# Tuning an antibody against a FeoA domain protein

The target, a FeoA domain protein from the Terrabacteria group: MPLSMVSEGSEVEVARITGKTETRKHLENLGFVQGAKVKVLSEVNGDLIVVVKGVRVAIGKDMANKIMI

The starting antibody Fv: VH: EVQLVESGPALVKPTQTLTLTCSFSGFSLSDDNLGLSWIRQPPGKALEWLALIFEFDGDEYITYSSSLKTRLTISKDTSKSQVVLTMTNMDPVDTATYYCARLLHDPDRMAVAFDLWGRGTLVTVSS VL: QPVLTQPPSASGTPGQRVTISCSGSSSNIGSSKVSWYQQVPGTAPKLLIYGNSYRASGVPDRFSGSKSATSASLAISGLQSEDEADYYCAAQDSKNPLSWVFGGGTKLTVL

Predicted starting complex, target first:
């Protein structure tokens, strides 16, 4: 399921990234690789705030909808 | 026209297995933003969510009510545009109207809700 | 037992504003978005509000929703006789991902 469906405070594991190759590589460079742990902290101004590889990252809805867990 | 229609027995005896079918039309469960859920309502009481099935990017996802998961099985038959719920070991407390409801995912708002409901089917469990 | 707490009843006169509360916990309303459903007696529920505050298609703008911490509220302004119905809040439960909990329902009477 996409990360955008996950409740705040949840910790999940990345299964795969969907979408075009450029989008997948961008998200992978941010740390969203298969097996990576992601914690959903909050939603601010339409962006999802998460922790991946110990780093806080803001991702928009388009990117959150491409991260499968 | 988008429709959901529940079907199944009106009367079930205690201990029997209930099988309910939701026939849907006007949309596809292969749409990543759509799922199908069962929700029940005992007479004069609150709504209770039972199960969800949806498909996203070719993968099937199924969730159950924690308190009822050992008694529930949900499955889909895309060739017939149907979703089937089975509930084992029926008891008089399971008497309720059973609703089929569509789950809508709004990806722009990152929100989910049950945006379309069938009329429901009353199932009475009695000796 | 419903997980979300709603008042069992509410009332108002035509033209008034009525609010219906929904109280939950950090594991449901505190961590997920709220939806509201209207059920006219003898009929199926109908979606009114989702994502805390967004109206479903075809729902009049006199219906509004809000959320603060572990509570949510449905407001109905310009109350009309056809608003007489049962109202349910719902939220996901973070303890069981992609599961839902409902409120006990509020019977709204239009005097």
């Amino acid at each position: 399921m996409p990360l955008s469906m996950v409740s705040e405070g949840s910790e999940v594991e990345v299964a795969r990234i969907t979408g075009k190759t450029e989008t997948r590589k961008h998200l992978e460079n941010l740390g969203f690789v298969q097996g990576a742990k992601v914690k959903v902290l909050s939603e601010v101004n339409g962006d999802l705030i998460v922790v991946v590889k110990g780093v806080r990252v803001a991702i928009g809805k388009d990117m959150a909808n491409k991260i499968m867990i | 026209e988008v429709q959901l229609v529940e079907s199944g027995p009106a009367l079930v005896k205690p201990t029997q297995t209930l099988t309910l079918t939701c026939s849907f039309s006007g949309f596809s469960l292969s749409d990543d933003n759509l799922g199908l859920s069962w929700i029940r309502q005992p007479p004069g009481k609150a709504l209770e969510w039972l199960a969800l099935i949806f498909e996203f990017d070719g993968d099937e996802y199924i969730t159950y009510s924690s308190s009822l998961k050992t008694r529930l099985t949900i499955s889909k038959d895309t060739s017939k545009s149907q979703v089937v719920l089975t509930m084992t070991n029926m008891d008089p407390v399971d008497t309720a109207t059973y609703y089929c409801a569509r789950l809508l995912h709004d990806p722009d708002r990152m929100a989910v809700a049950f945006d379309l409901w069938g009329r429901g089917t009353l199932v009475t469990v009695s000796s | 037992q419903p997980v979300l707490t709603q008042p069992p009843s509410a009332s108002g006169t035509p033209g008034q504003r009525v609010t219906i509360s929904c109280s939950g916990s950090s594991s449901n309303i505190g961590s997920s978005k709220v939806s509201w459903y209207q059920q006219v007696p003898g009929t199926a529920p109908k979606l009114l509000i989702y994502g805390n505050s967004y109206r479903a298609s075809g729902v009049p703008d006199r219906f509004s929703g809000s959320k603060s911490a572990t509570s949510a509220s449905l407001a109905i302004s310009g109350l009309q006789s056809e608003d007489e119905a049962d109202y349910y809040c719902a939220a996901q439960d973070s303890k069981n991902p992609l599961s839902w909990v409902f409120g006990g329902g509020t019977k709204l009477t239009v005097l």

Antibody residues are labeled HC (heavy chain) or LC (light chain) and numbered sequentially along each chain. Residues without a chain label belong to the target. All structures and binding outcomes here came from a model, with nothing measured at the bench.

The site took in the target's N-terminus, from Met1 to Glu8, along with Arg16, Glu43, the helix bearing Lys61 and Asn65, and Met68 near the C-terminus. CDR-H2 reached from Met1 to Arg16, CDR-H3 lay across Met5 and the helix, and the light chain met Met1, Glu8 and Glu43. Each step was built on the best design so far and compared with it.

## The heavy-chain loops and their light-chain neighbors

The first step changed HC phenylalanine 56 to leucine and LC glycine 30 to proline, and predicted binding was weaker. HC Phe56 had rested against Pro2 and Met68, while LC Gly30 grazed Glu8. The model could not place the variant reliably. Losing the ring or stiffening CDR-L1 could each have been responsible.

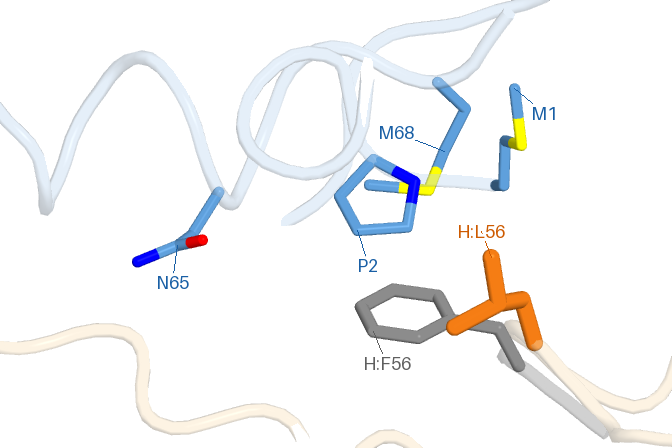
HC phenylalanine 56 to leucine near Pro2 and Met68, overlaid on the earlier pose, with the old side chain gray, the new one orange and target residues blue. Only one of the repeated predictions is pictured each time, with dashes for its possible hydrogen bonds; some don't hold up in repeat predictions, and the text doesn't count them.

Changing HC proline 107 to valine and HC methionine 110 to glycine was computed to be unfavorable, with an uncertain pose. The HC Pro107 backbone had hydrogen-bonded to Asn65, and HC Met110 had lain against Ser4, Glu43 and Lys61. Together the mutations removed a long side chain and probably loosened CDR-H3.

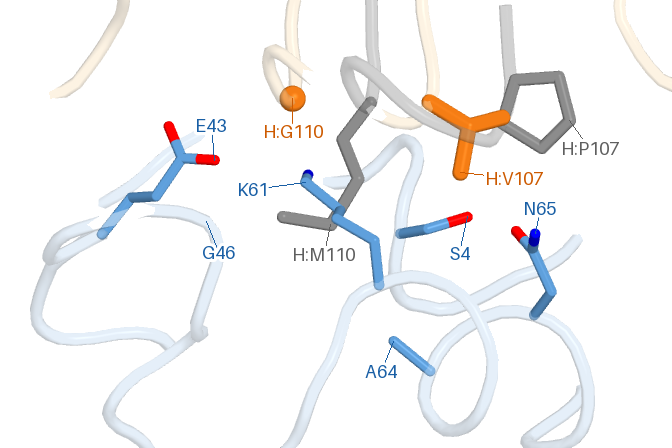
HC proline 107 to valine and HC methionine 110 to glycine, with Ser4, Glu43, Lys61 and Asn65.

HC tyrosine 61 to leucine, with LC serine 94 to histidine, left predicted binding about level. HC Leu61 still touched Met1 but lost the hydrogen bond to its backbone. LC His94 brushed Ser7 through Ser10, where serine had reached only Ser7. Elsewhere HC Val112 gained contact with Met5, and HC Asp108 left Lys61. Gains and losses may have canceled, and the starting design stayed.

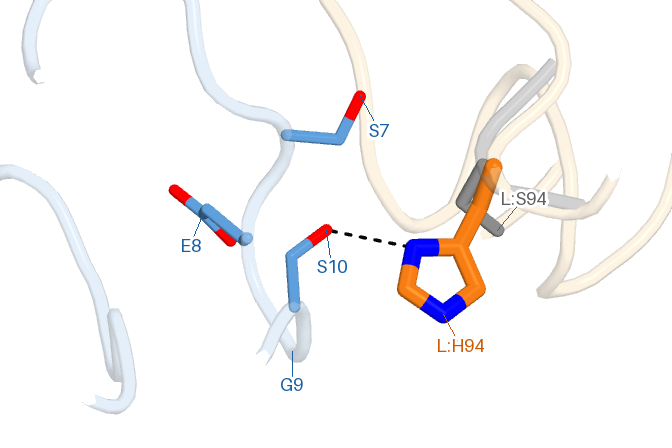
LC serine 94 to histidine beside Ser7, Glu8, Gly9 and Ser10.

Next, HC phenylalanine 56 to tyrosine and LC isoleucine 29 to valine brought a predicted gain. HC Tyr56 kept Pro2 and Met68, added Met1 and Met5, and hydrogen-bonded to the Asn65 backbone. LC position 29 had no stable target contact either way, so the ring with its added hydroxyl was the likelier cause, though it was not tested alone. Both mutations were carried forward.

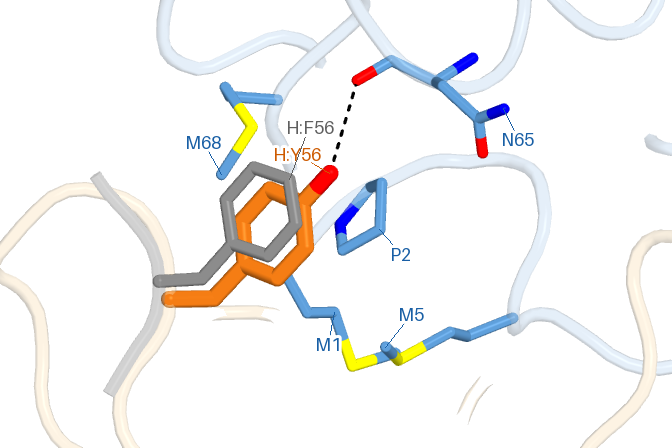
HC phenylalanine 56 to tyrosine among Met1, Pro2, Met5, Asn65 and Met68.

With HC tyrosine 56 changed to leucine and LC serine 32 to histidine, the design was far less likely to bind, by the model. No dependable pose emerged. Leucine lacked the flat face and hydroxyl that had suited this patch, while histidine added bulk where LC Ser32 had just reached Ser7.

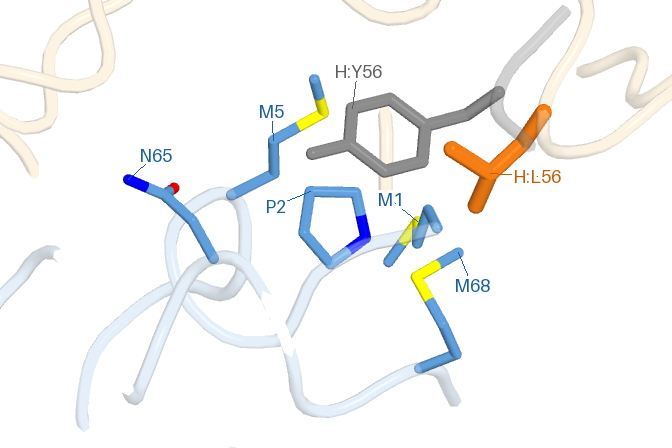
HC tyrosine 56 to leucine, overlaid on the earlier pose, with Pro2, Met5, Asn65 and Met68.

## Around Met1 and Met5

HC histidine 105 to phenylalanine and LC proline 97 to arginine produced a large predicted gain. HC Phe105 kept Met5 and added Pro2, while LC Arg97 reached Met1, which proline had not steadily touched. Better coverage of the hydrophobic N-terminus apparently outweighed some losses: HC Phe54 left Met1, and HC Tyr56 lost Met5 and its Asn65 hydrogen bond. This became the best design so far.

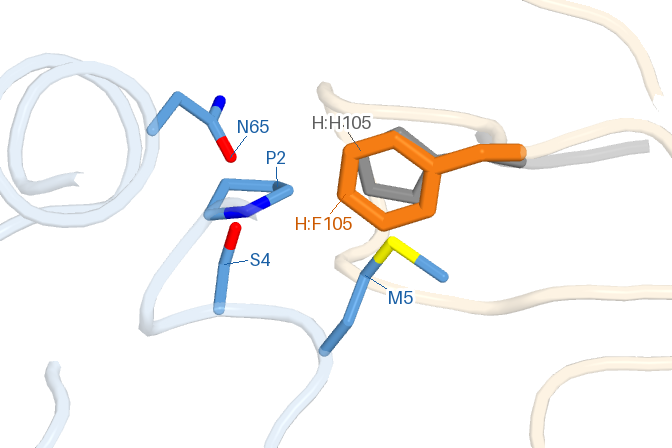
HC histidine 105 to phenylalanine beside Pro2, Ser4, Met5 and Asn65.

Returning HC phenylalanine 105 to histidine, alongside LC lysine 95 to threonine, made little predicted difference and was not kept. HC His105 held Met5 but lost Pro2, HC Tyr56 recovered its Asn65 bond, and HC Asp57 touched Met68. LC position 95 stayed out of steady contact. This suggested that LC Arg97 had supplied much of the preceding gain.

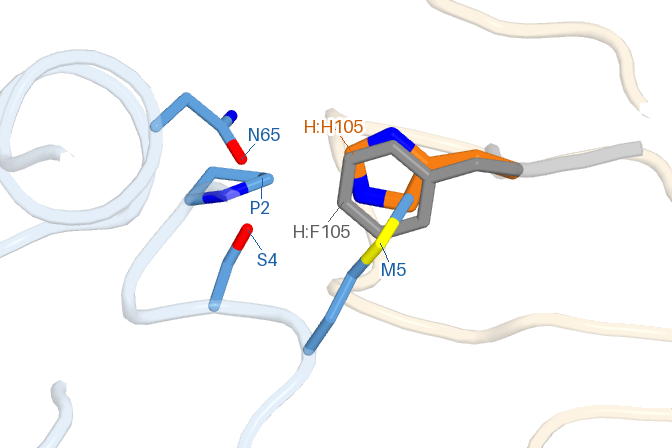
HC phenylalanine 105 to histidine beside Pro2, Ser4, Met5 and Asn65.

HC tyrosine 61 to valine with LC serine 32 to threonine was far inferior by the score, and the pose became uncertain. HC Tyr61 had both covered and hydrogen-bonded to Met1, and LC Ser32 had been hydrogen-bonding to Ser7. Valine may have been too short, since the longer leucine had been tolerated earlier, but threonine's extra methyl could also have interfered.

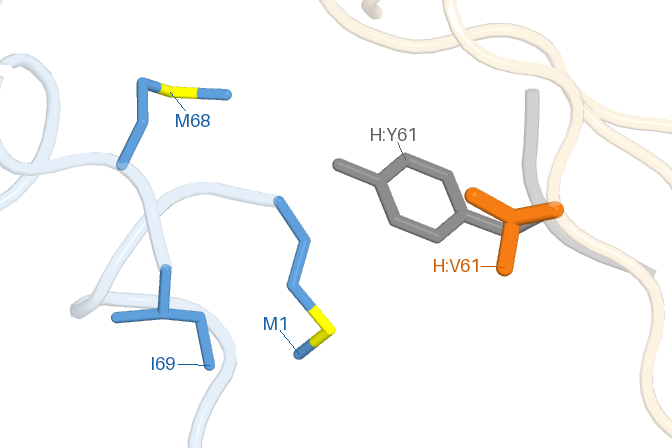
HC tyrosine 61 to valine, overlaid on the earlier pose, with Met1, Met68 and Ile69.

Predicted binding fell sharply with HC tyrosine 61 to glycine and HC phenylalanine 105 to tryptophan. The model found no convincing arrangement. Glycine left no side chain to meet Met1, and tryptophan may have been too large for the space by Pro2 and Met5.

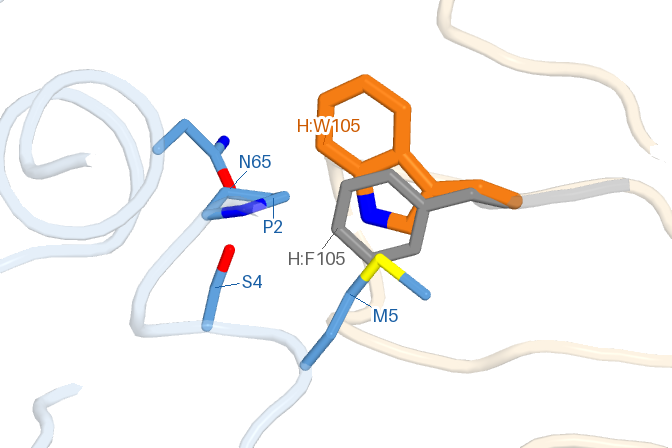
HC phenylalanine 105 to tryptophan, overlaid on the earlier pose, with Pro2, Ser4 and Met5.

HC leucine 104 to serine and LC arginine 97 to leucine were computed to be roughly neutral, so neither was adopted. HC position 104 made no lasting target contact, and LC Leu97 met Met1 as arginine had. HC Tyr61 gained a hydrogen bond to the Ile69 backbone, and HC Val112 settled against Met5. Arginine's carbon chain therefore seemed more useful than its charge.

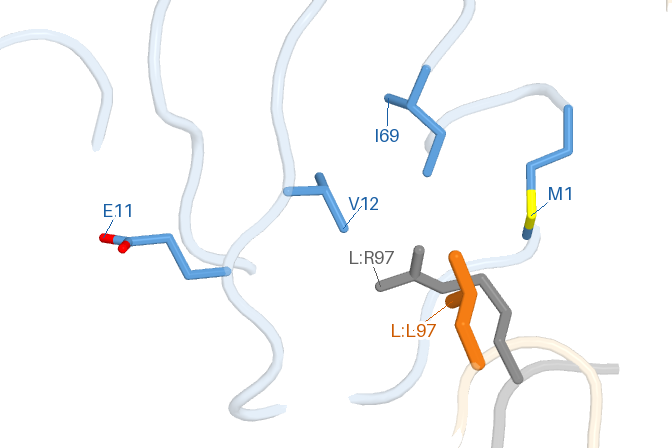
LC arginine 97 to leucine near Met1, Glu11, Val12 and Ile69.

## CDR-H2, from Met5 to Arg16

HC tyrosine 56 to arginine, paired with LC arginine 97 to tyrosine, caused a large predicted loss and left the placement unresolved. A flexible, charged group was probably a poor substitute for the ring against Pro2 and Met68. The rigid LC Tyr97 may also have fitted Met1 badly.

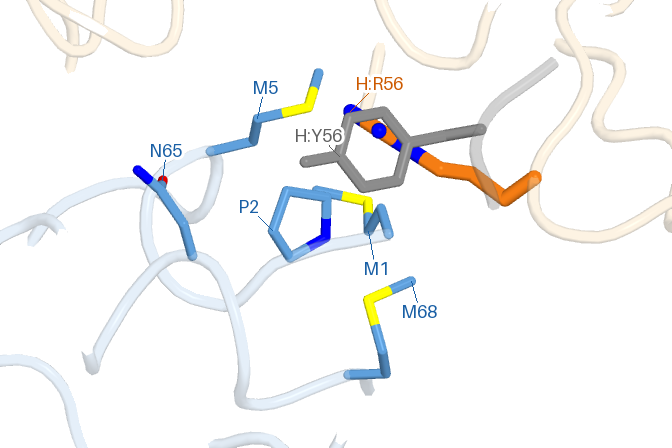
HC tyrosine 56 to arginine, overlaid on the earlier pose, with Pro2, Asn65 and Met68.

On its own, HC aspartate 59 to glutamate made predicted binding much weaker. The salt bridge to Arg16 survived, and the only contact lost was between LC Arg97 and Met1. The extra methylene may have shifted how the antibody sat, but the contacts did not fully explain so large a drop.

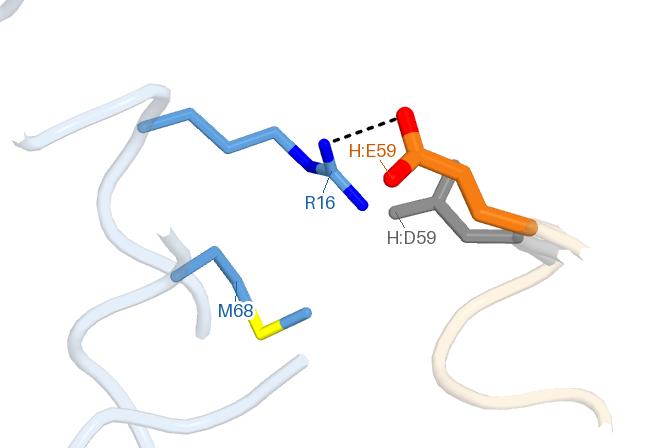
HC aspartate 59 to glutamate with Arg16 and Met68.

HC phenylalanine 54 to leucine left the prediction essentially unchanged and was not retained. Leucine still lay against Met5, while HC Tyr56 regained Met5 and HC Asp57 touched Met68. This position appeared to accept hydrophobic bulk with or without a ring.

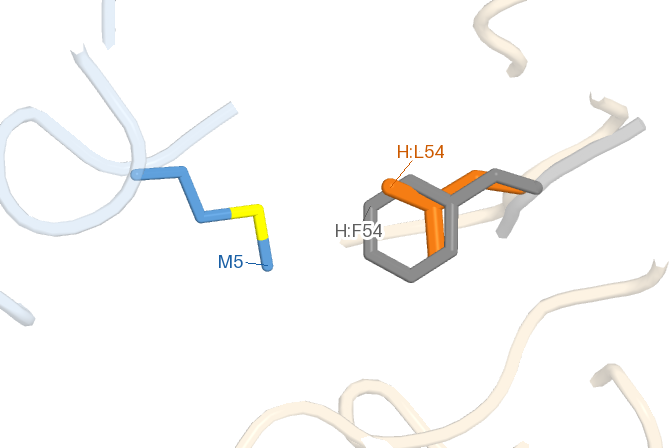
HC phenylalanine 54 to leucine beside Met5.

The combination of HC tyrosine 56 to aspartate and HC valine 112 to isoleucine was computed to be strongly unfavorable, with no trustworthy pose. HC Val112 had only skimmed Met5, and its replacement was conservative. The likelier problem was a short, charged side chain facing nonpolar Pro2 and Met68.

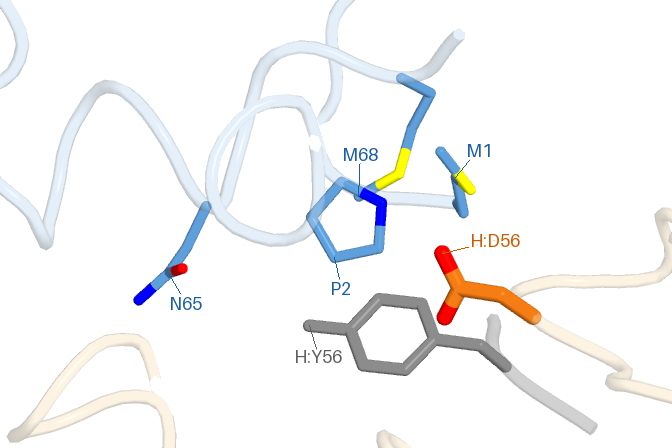
HC tyrosine 56 to aspartate with Met1, Pro2, Asn65 and Met68.

## The N-terminal patch and its edges

HC tyrosine 61 to methionine and HC phenylalanine 105 to asparagine made the design much less likely to bind, by the model, and its position was unclear. Methionine could not reproduce the hydroxyl's bond to Met1, while asparagine offered Pro2 and Met5 little nonpolar surface. Removing both rings at once may have been too much.

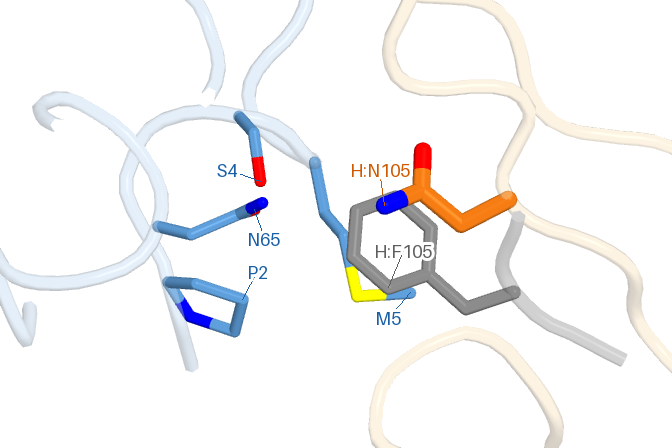
HC phenylalanine 105 to asparagine with Pro2, Ser4, Met5 and Asn65.

A steep predicted loss followed LC serine 31 to glycine and LC leucine 98 to arginine, and the pose was unreliable. LC Ser31 had leaned on Glu8 and shared a backbone hydrogen bond with it, which a more flexible glycine might hold less steadily. The arginine put a charge where LC Leu98 had covered Met1.

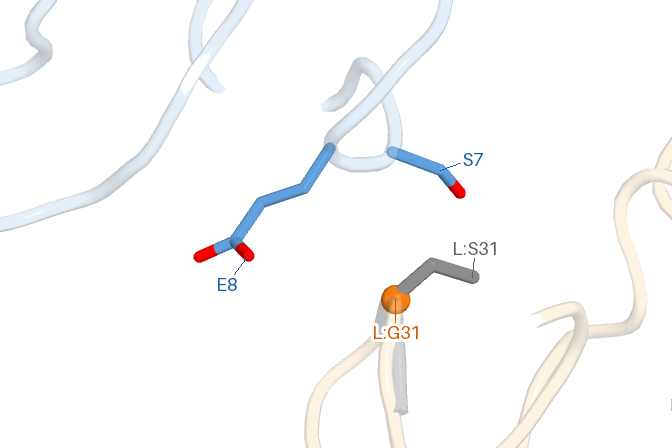
LC serine 31 to glycine, overlaid on the earlier pose, with Ser7 and Glu8.

With HC valine 112 to phenylalanine as the sole mutation, predicted binding was stronger. The ring made full contact with Met5, which valine had only skimmed. HC Tyr56 regained Met5 and its Asn65 bond, although HC Phe105 lost Pro2. The larger side chain probably filled spare room beside the methionine, and it was carried forward.

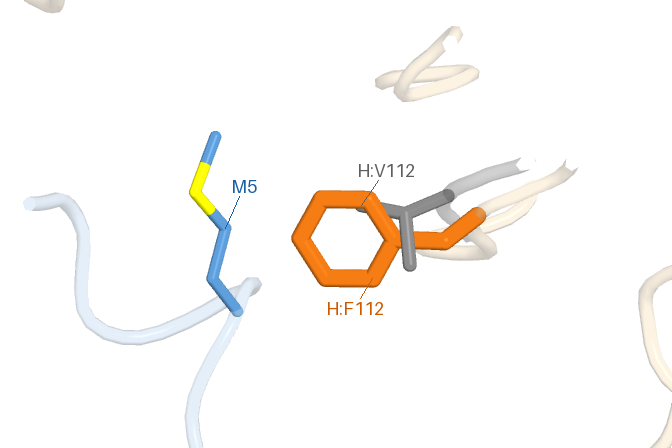
HC valine 112 to phenylalanine beside Met5.

HC aspartate 57 to leucine with LC serine 32 to phenylalanine was markedly inferior by the score. HC Asp57 had held Arg16 through a salt bridge and a backbone hydrogen bond, whereas leucine only touched Thr18. LC Phe32 pressed against Ser7, which serine had grazed. Losing the grip on Arg16 was the more evident explanation, though the two mutations were not separated.

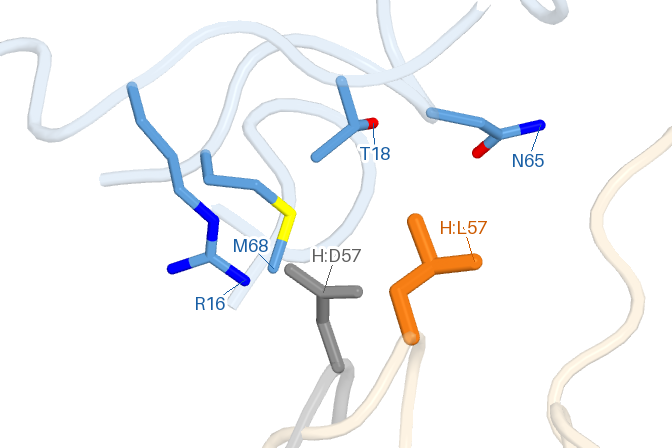
HC aspartate 57 to leucine with Arg16, Thr18, Asn65 and Met68.

## What this target asks of a binder

The best design overall carried HC Tyr56, HC Phe105, HC Phe112, LC Val29 and LC Arg97. Its predicted binding was much stronger than that of the starting design, and the model was confident in its interface.

Its sequence: VH: EVQLVESGPALVKPTQTLTLTCSFSGFSLSDDNLGLSWIRQPPGKALEWLALIFEYDGDEYITYSSSLKTRLTISKDTSKSQVVLTMTNMDPVDTATYYCARLLFDPDRMAFAFDLWGRGTLVTVSS VL: QPVLTQPPSASGTPGQRVTISCSGSSSNVGSSKVSWYQQVPGTAPKLLIYGNSYRASGVPDRFSGSKSATSASLAISGLQSEDEADYYCAAQDSKNRLSWVFGGGTKLTVL

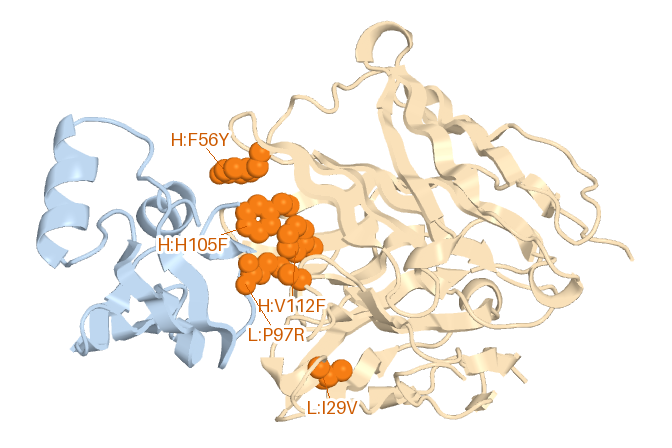
The final complex, with the target pale blue, the antibody pale orange and side chains that differ from the start as orange spheres.

Above all, the predictions favored covering the target's hydrophobic N-terminus. Met5 suited phenylalanine at HC 112, phenylalanine or leucine at HC 54, and phenylalanine or histidine at HC 105. Met1 was covered by HC Tyr61, LC Leu98 and an arginine or leucine at LC 97. At HC 56 the preference was for tyrosine, whose ring met Pro2, Met5 and Met68 while its hydroxyl could reach the Asn65 backbone.

Around that center, the predictions favored aspartates at HC 57 and HC 59 for Arg16, with length mattering as well as charge at HC 59. HC Pro107, HC Met110 and LC Ser31 looked worth keeping, though each was only changed as part of a pair. The salt bridge from LC Lys33 to Glu43 went untested, as did HC Asp108, which ended up near the like-charged Asp62.

Predicted losses accompanied non-aromatic residues at HC 56, very small ones at HC 61, tryptophan or asparagine at HC 105, and anything tried that was larger than serine at LC 32. All came from paired mutations, so they are cautions and not firm rules. Overall, the model favored close nonpolar packing around Met1 and Met5, with the surrounding polar contacts left intact.